# Editing a minibinder against a Rotaria peptidase

The target is a Rotaria protein containing a papain-like peptidase C1A domain. Its binding site is made mostly of strands, bordered by loops.

Target sequence: MPVHIGEKLYKRAPTNDEVALKTLLRKHGPMFIAFNVGNQKSASSLQIDISKIFNSYSSGIFDVPGCNERPLQNHAMLLVGYGHDKITGLDYWKVKNSWSTRWGENGFIRIRRGVNMGGIATNAYYIGSLSLS

Starting binder, 71 residues: DLFSEGMVKEIREDMEKVIAKIKEHGASKDKAKEILSGYEGLLNMINNSTEDESVKKIIKEMFKEIEEALQ

The binder's opening loop lies against target Phe32 and Ala76. Helix 1 runs past target Glu7, Lys8 and Leu130, while helix 2 covers target Tyr10, Tyr125 and His75.

All structures and outcomes here express a model's prediction of the interface, with nothing measured in a laboratory. Each trial edits the best binder so far, called the reference, and is compared with it.

## Trial 1: aspartate 14 to tryptophan

Problem: What does a bulky ring do at this helix 1 position?

Solution: Predicted binding is greatly reduced. Binder Asp14 rests against target Lys8, whereas the variant cannot be placed reliably. A small acid probably suits that positive neighbor better.

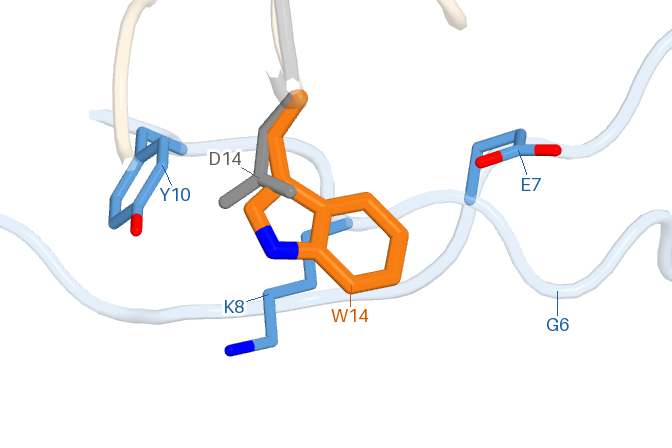
Aspartate 14 to tryptophan overlaid on the earlier pose, with the old side chain gray, the new one orange, and target Glu7, Lys8 and Tyr10 blue. The close-ups each come from a single predicted structure, whose polar contacts are dashed; the text counts only contacts that most of the models share.

## Trial 2: leucine 42 to methionine, methionine 45 to serine

Problem: How does helix 2 fare with one side chain more flexible and another shorter?

Solution: The pair sharply reduces predicted binding. Binder Met42 keeps leucine's partners and adds target Phe32, but Ser45 only grazes a surface where methionine covered target Ala34, Asn123 and Tyr125. The backbone hydrogen bond from binder Gly41 to target Tyr125 also disappears. Lost packing is plausible, though neither edit is isolated.

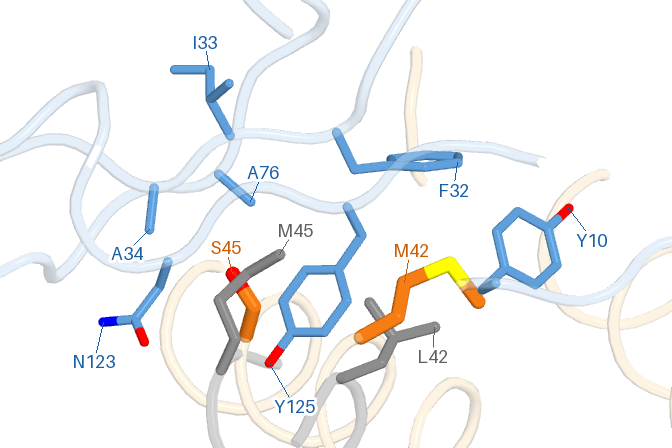
Leucine 42 to methionine and methionine 45 to serine, near target Phe32, Ala34 and Tyr125.

## Trial 3: aspartate 1 to threonine, histidine 25 to isoleucine

Problem: Do branched side chains at the interface's edges matter?

Solution: Predicted binding is essentially unchanged. Binder Ile25 meets target Leu132 as histidine did, while Thr1 loosens the contact with target Ser98. The starting design remains the reference.

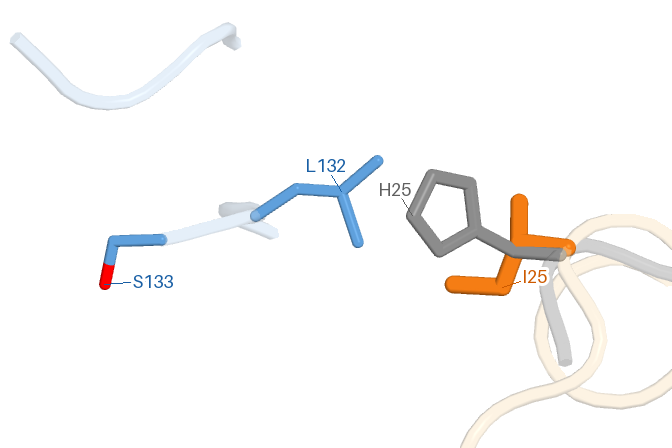
Histidine 25 to isoleucine, beside target Leu132 and Ser133.

## Trial 4: phenylalanine 3 to tyrosine

Problem: What follows from adding a hydroxyl to this loop ring?

Solution: Predicted binding is greatly reduced. Binder Tyr3 keeps target Ala76 but loses Phe32, and binder Leu2 loses both. The polar group seems to unsettle a hydrophobic cluster.

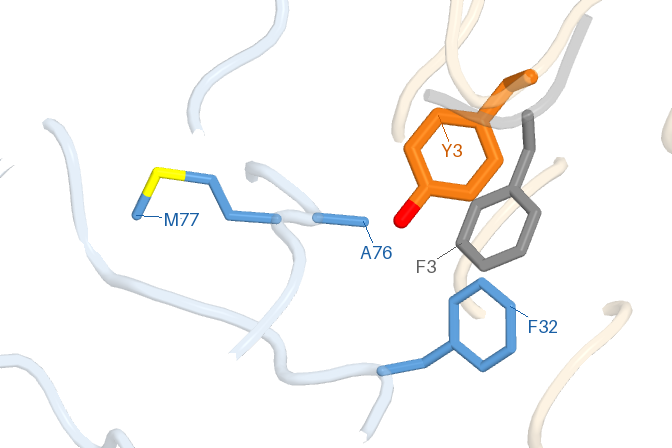
Phenylalanine 3 to tyrosine, with target Phe32, Ala76 and Met77.

## Trial 5: leucine 42 to tyrosine

Problem: How does tyrosine fare among the target's aromatic rings?

Solution: It strongly reduces predicted binding. Binder Tyr42 retains target Tyr10 and Tyr125 and reaches target Phe32, which binder Met7 no longer touches. Burying a hydroxyl may cost more than the added contact returns.

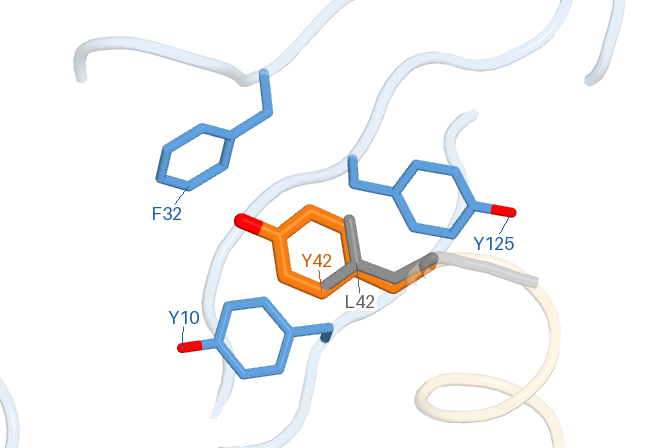
Leucine 42 to tyrosine, among target Tyr10, Phe32 and Tyr125.

## Trial 6: serine 49 to lysine

Problem: What happens with a long, positive side chain late in helix 2?

Solution: Predicted binding is reduced by a wide margin. Binder Ser49 sits against target His75, and with lysine no dependable binding arrangement emerges. Either length or charge could be responsible.

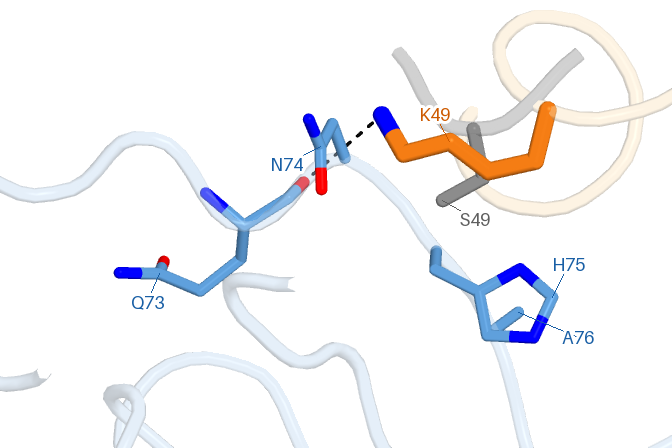
Serine 49 to lysine, near target Asn74, His75 and Ala76.

## Trial 7: lysine 21 to aspartate, leucine 42 to glutamine

Problem: What comes of reversing a charge and making a central residue polar?

Solution: Together they greatly reduce predicted binding, leaving the binder's placement uncertain. Binder Lys21 lies against target Glu7 and Leu130, so aspartate might repel the glutamate. Glutamine would bring an amide between target Tyr10 and Tyr125. The two effects cannot be separated.

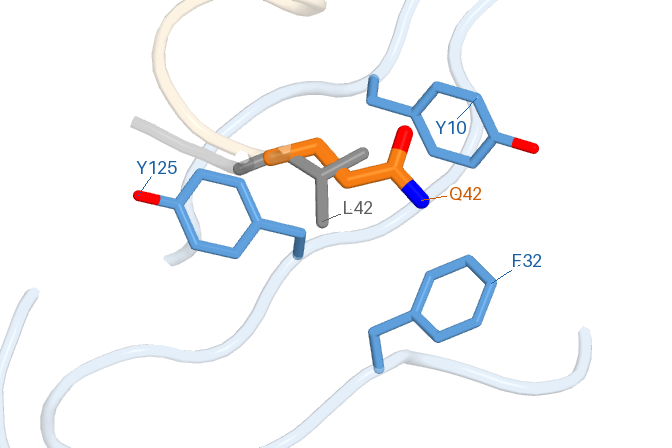
Leucine 42 to glutamine, with target Tyr10, Phe32 and Tyr125.

## Trial 8: serine 37 to aspartate

Problem: Does a new negative charge on helix 2 make a difference?

Solution: Predicted binding is improved. Binder Ser37 has no consistent partner, but Asp37 forms a salt bridge with target Arg12, and binder Leu42 gains target Phe32. Charge pairing probably explains the gain, and the edit joins the reference.

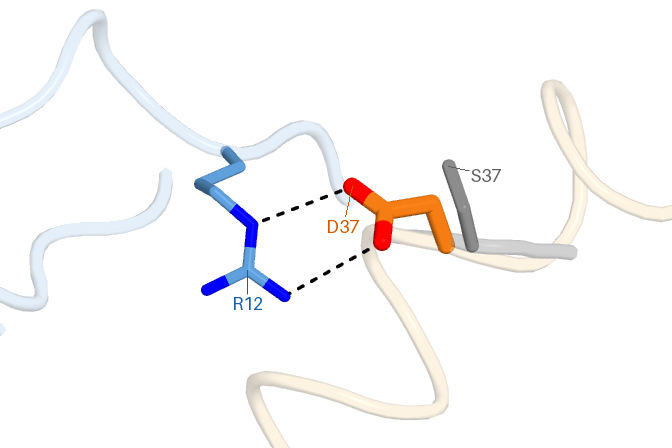
Serine 37 to aspartate, beside target Arg12.

## Trial 9: serine 49 to threonine

Problem: What does one extra methyl group do here?

Solution: It improves predicted binding. In the reference, binder Ser49 touches target His75 and Ala76; Thr49 instead meets target Asn74 and His75. A compact branch may fit this surface more snugly without lysine's length or charge. The edit is carried forward.

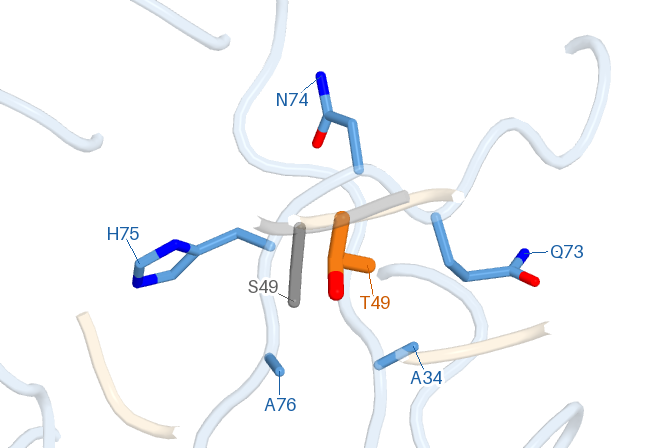
Serine 49 to threonine, near target Asn74, His75 and Ala76.

## Trial 10: leucine 2 to phenylalanine, leucine 42 to lysine

Problem: How does the binder respond when one leucine becomes aromatic and another charged?

Solution: Predicted binding is greatly reduced, and the binder docks differently. Its Phe2 leaves target Phe32, Ala76 and Met77 for Arg26 and Tyr82. Its Lys42 abandons the aromatic patch and hydrogen bonds to target His28 and Ser129. The cost of burying a charge may drive the move, though either edit could contribute.

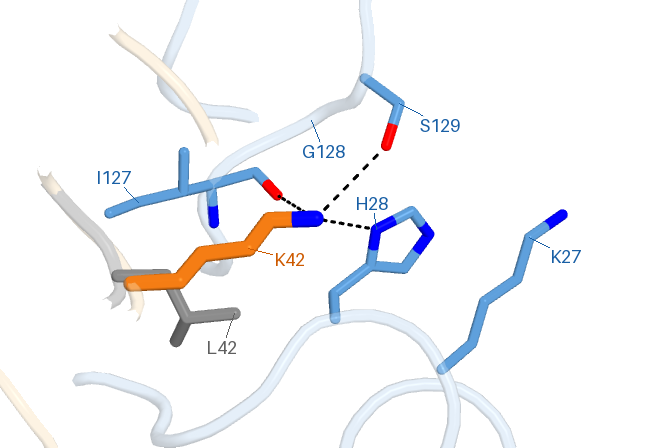
Leucine 42 to lysine, with the old binder overlaid on the new pose near target His28, Ile127 and Ser129.

## Trial 11: lysine 17 to arginine

Problem: Does the kind of positive group matter here?

Solution: Predicted binding stays about level. Binder Arg17 only brushes target Glu7, which lysine rests against, but the charge is preserved. The edit is not kept.

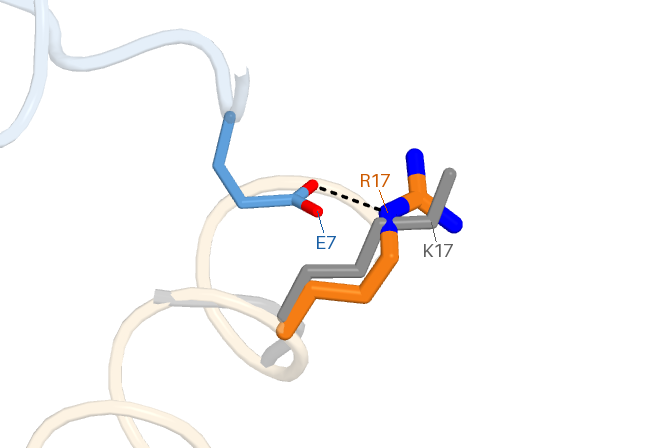
Lysine 17 to arginine, beside target Glu7.

## Trial 12: phenylalanine 3 to leucine, leucine 42 to phenylalanine

Problem: What if two hydrophobic residues trade places?

Solution: The swap leaves predicted binding about the same and is not kept. Binder Leu3 still meets target Phe32 and Ala76, and binder Phe42 retains target Tyr10, Phe32 and Tyr125. This suggests that tyrosine's difficulty at position 42 lies in its hydroxyl, although the smaller Leu3 may help make room here.

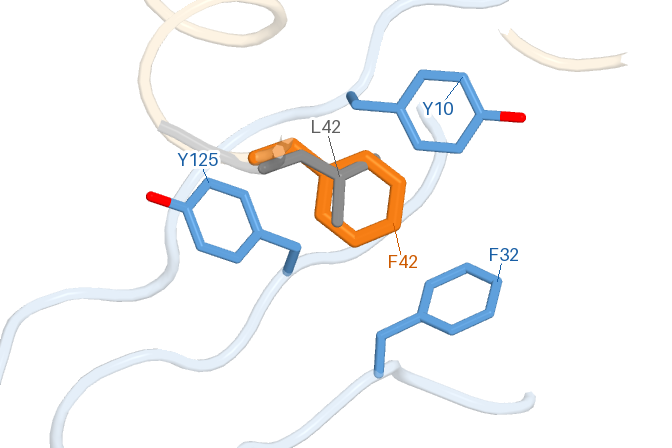
Leucine 42 to phenylalanine, among target Tyr10, Phe32 and Tyr125.

## Trial 13: leucine 42 to isoleucine, methionine 45 to glutamate

Problem: What do shifted branching and an added acid do to helix 2?

Solution: Predicted binding is sharply reduced, with no trustworthy placement for the binder. Its Met45 covers target Phe32, Ala34 and Tyr125 in the reference, a largely nonpolar surface likely to disfavor glutamate. Isoleucine's shape may also contribute.

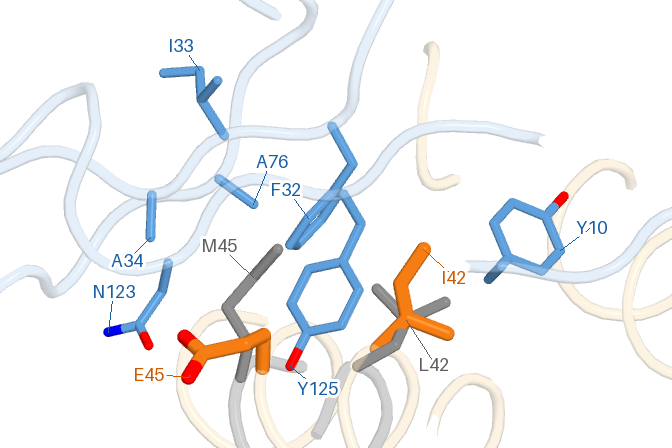
Leucine 42 to isoleucine and methionine 45 to glutamate, near target Phe32, Ala34 and Tyr125.

## Trial 14: aspartate 30 to glutamate, tyrosine 39 to phenylalanine

Problem: What results from lengthening an acid and removing a hydroxyl?

Solution: Predicted binding is improved, and both edits enter the reference. Binder Phe39 gives up a hydrogen bond to the backbone of target Lys8 but stays against target Leu9 and Tyr10. Binder Asp14 gains a hydrogen bond to that tyrosine, which may compensate. Binder position 30 makes no lasting contact either way, yet neither edit can be credited alone.

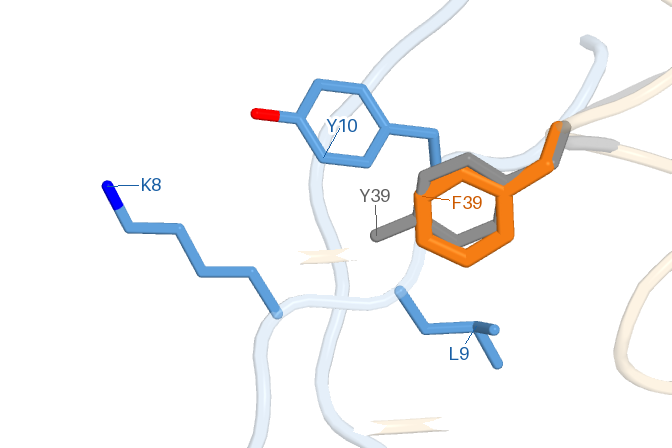
Tyrosine 39 to phenylalanine, with target Lys8, Leu9 and Tyr10.

## Trial 15: aspartate 14 to tyrosine, lysine 21 to methionine

Problem: How does helix 1 fare with two charges removed?

Solution: Predicted binding is greatly reduced. Binder position 14 leaves target Lys8 and Tyr10 for Pro30 and Phe32, losing its hydrogen bond, while binder Met21 loses target Glu7. The result echoes the earlier tryptophan, though both edits may matter.

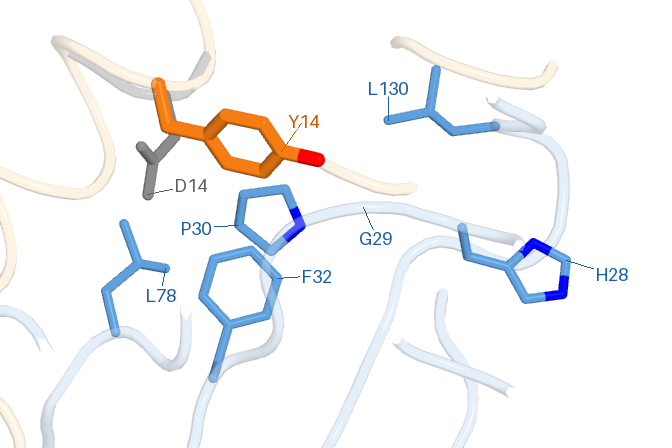
Aspartate 14 to tyrosine, with the old binder overlaid on the new pose near target Pro30 and Phe32.

## Trial 16: aspartate 1 to asparagine

Problem: Does neutralizing the first side chain have an effect?

Solution: Predicted binding is practically unchanged, so the reference stands. Binder Asp1 skims target Ser98, and Asn1 adds only a faint contact with target His75, consistent with a peripheral role.

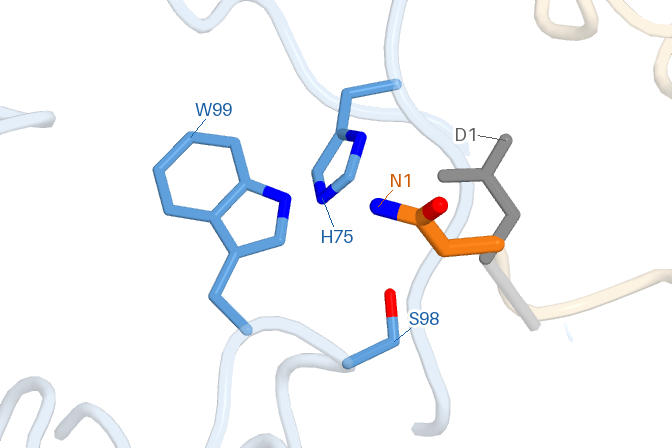
Aspartate 1 to asparagine, near target His75, Ser98 and Trp99.

## Trial 17: glycine 41 to arginine

Problem: What happens when this helix 2 position acquires a long side chain?

Solution: The edit reduces predicted binding. Binder Arg41 keeps the backbone hydrogen bond to target Tyr125 but lies against target Arg12, where like charges probably repel. Binder Met45 also loses target Phe32 and Asn123.

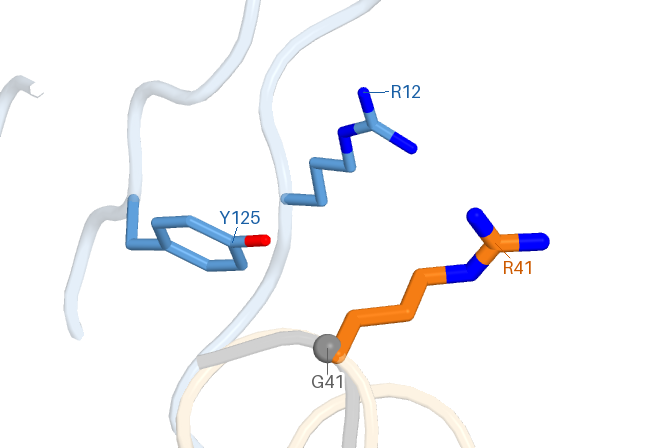
Glycine 41 to arginine, beside target Arg12 and Tyr125.

## Trial 18: lysine 31 to arginine

Problem: What does exchanging basic residues early in helix 2 do?

Solution: Predicted binding holds roughly steady, and the edit is not kept. Binder Lys31 has no regular partner, while Arg31 hydrogen bonds to the backbone of target Ser131. The contacts do not explain why this brings no gain.

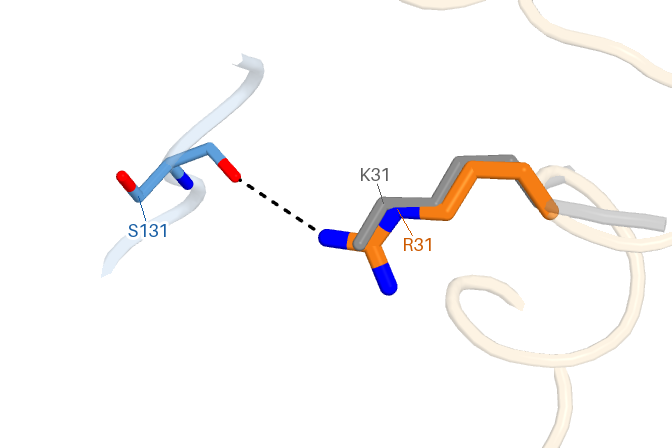
Lysine 31 to arginine, beside target Ser131.

## The final design

The best design comes from trial 14, with predicted binding greatly improved over the start and a confidently modelled interface. It carries aspartate 30 to glutamate, serine 37 to aspartate, tyrosine 39 to phenylalanine and serine 49 to threonine.

Final sequence: DLFSEGMVKEIREDMEKVIAKIKEHGASKEKAKEILDGFEGLLNMINNTTEDESVKKIIKEMFKEIEEALQ

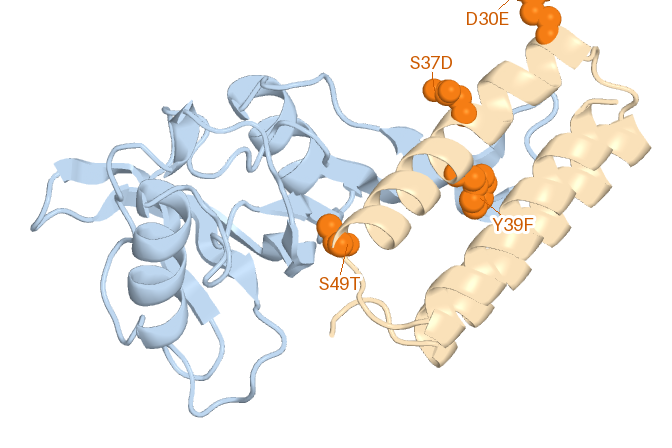
The final complex, with the target pale blue, the binder pale orange and side chains that differ from the start as orange spheres.

## What this target wants from a binder

The predictions favor a hydrophobic center: binder Leu2 and Phe3 around target Ala76, and binder Phe39, Leu42 and Met45 across target Tyr10, Phe32 and Tyr125. Leucine and phenylalanine can trade places at binder positions 3 and 42.

Around that center, they favor binder Asp14 by target Lys8 and Tyr10, and a compact binder Thr49 by target His75. Binder Lys21 by target Glu7 seems worth keeping, though it is never edited alone. An acid at binder position 37 is also favored, although its salt bridge to target Arg12 is not among the final design's steady contacts.

In the binder, the predictions disfavor tyrosine at 3 or 42, a bulky ring at 14, arginine at 41 and lysine at 49. Paired edits also argue against polar or charged side chains at 42 and 45.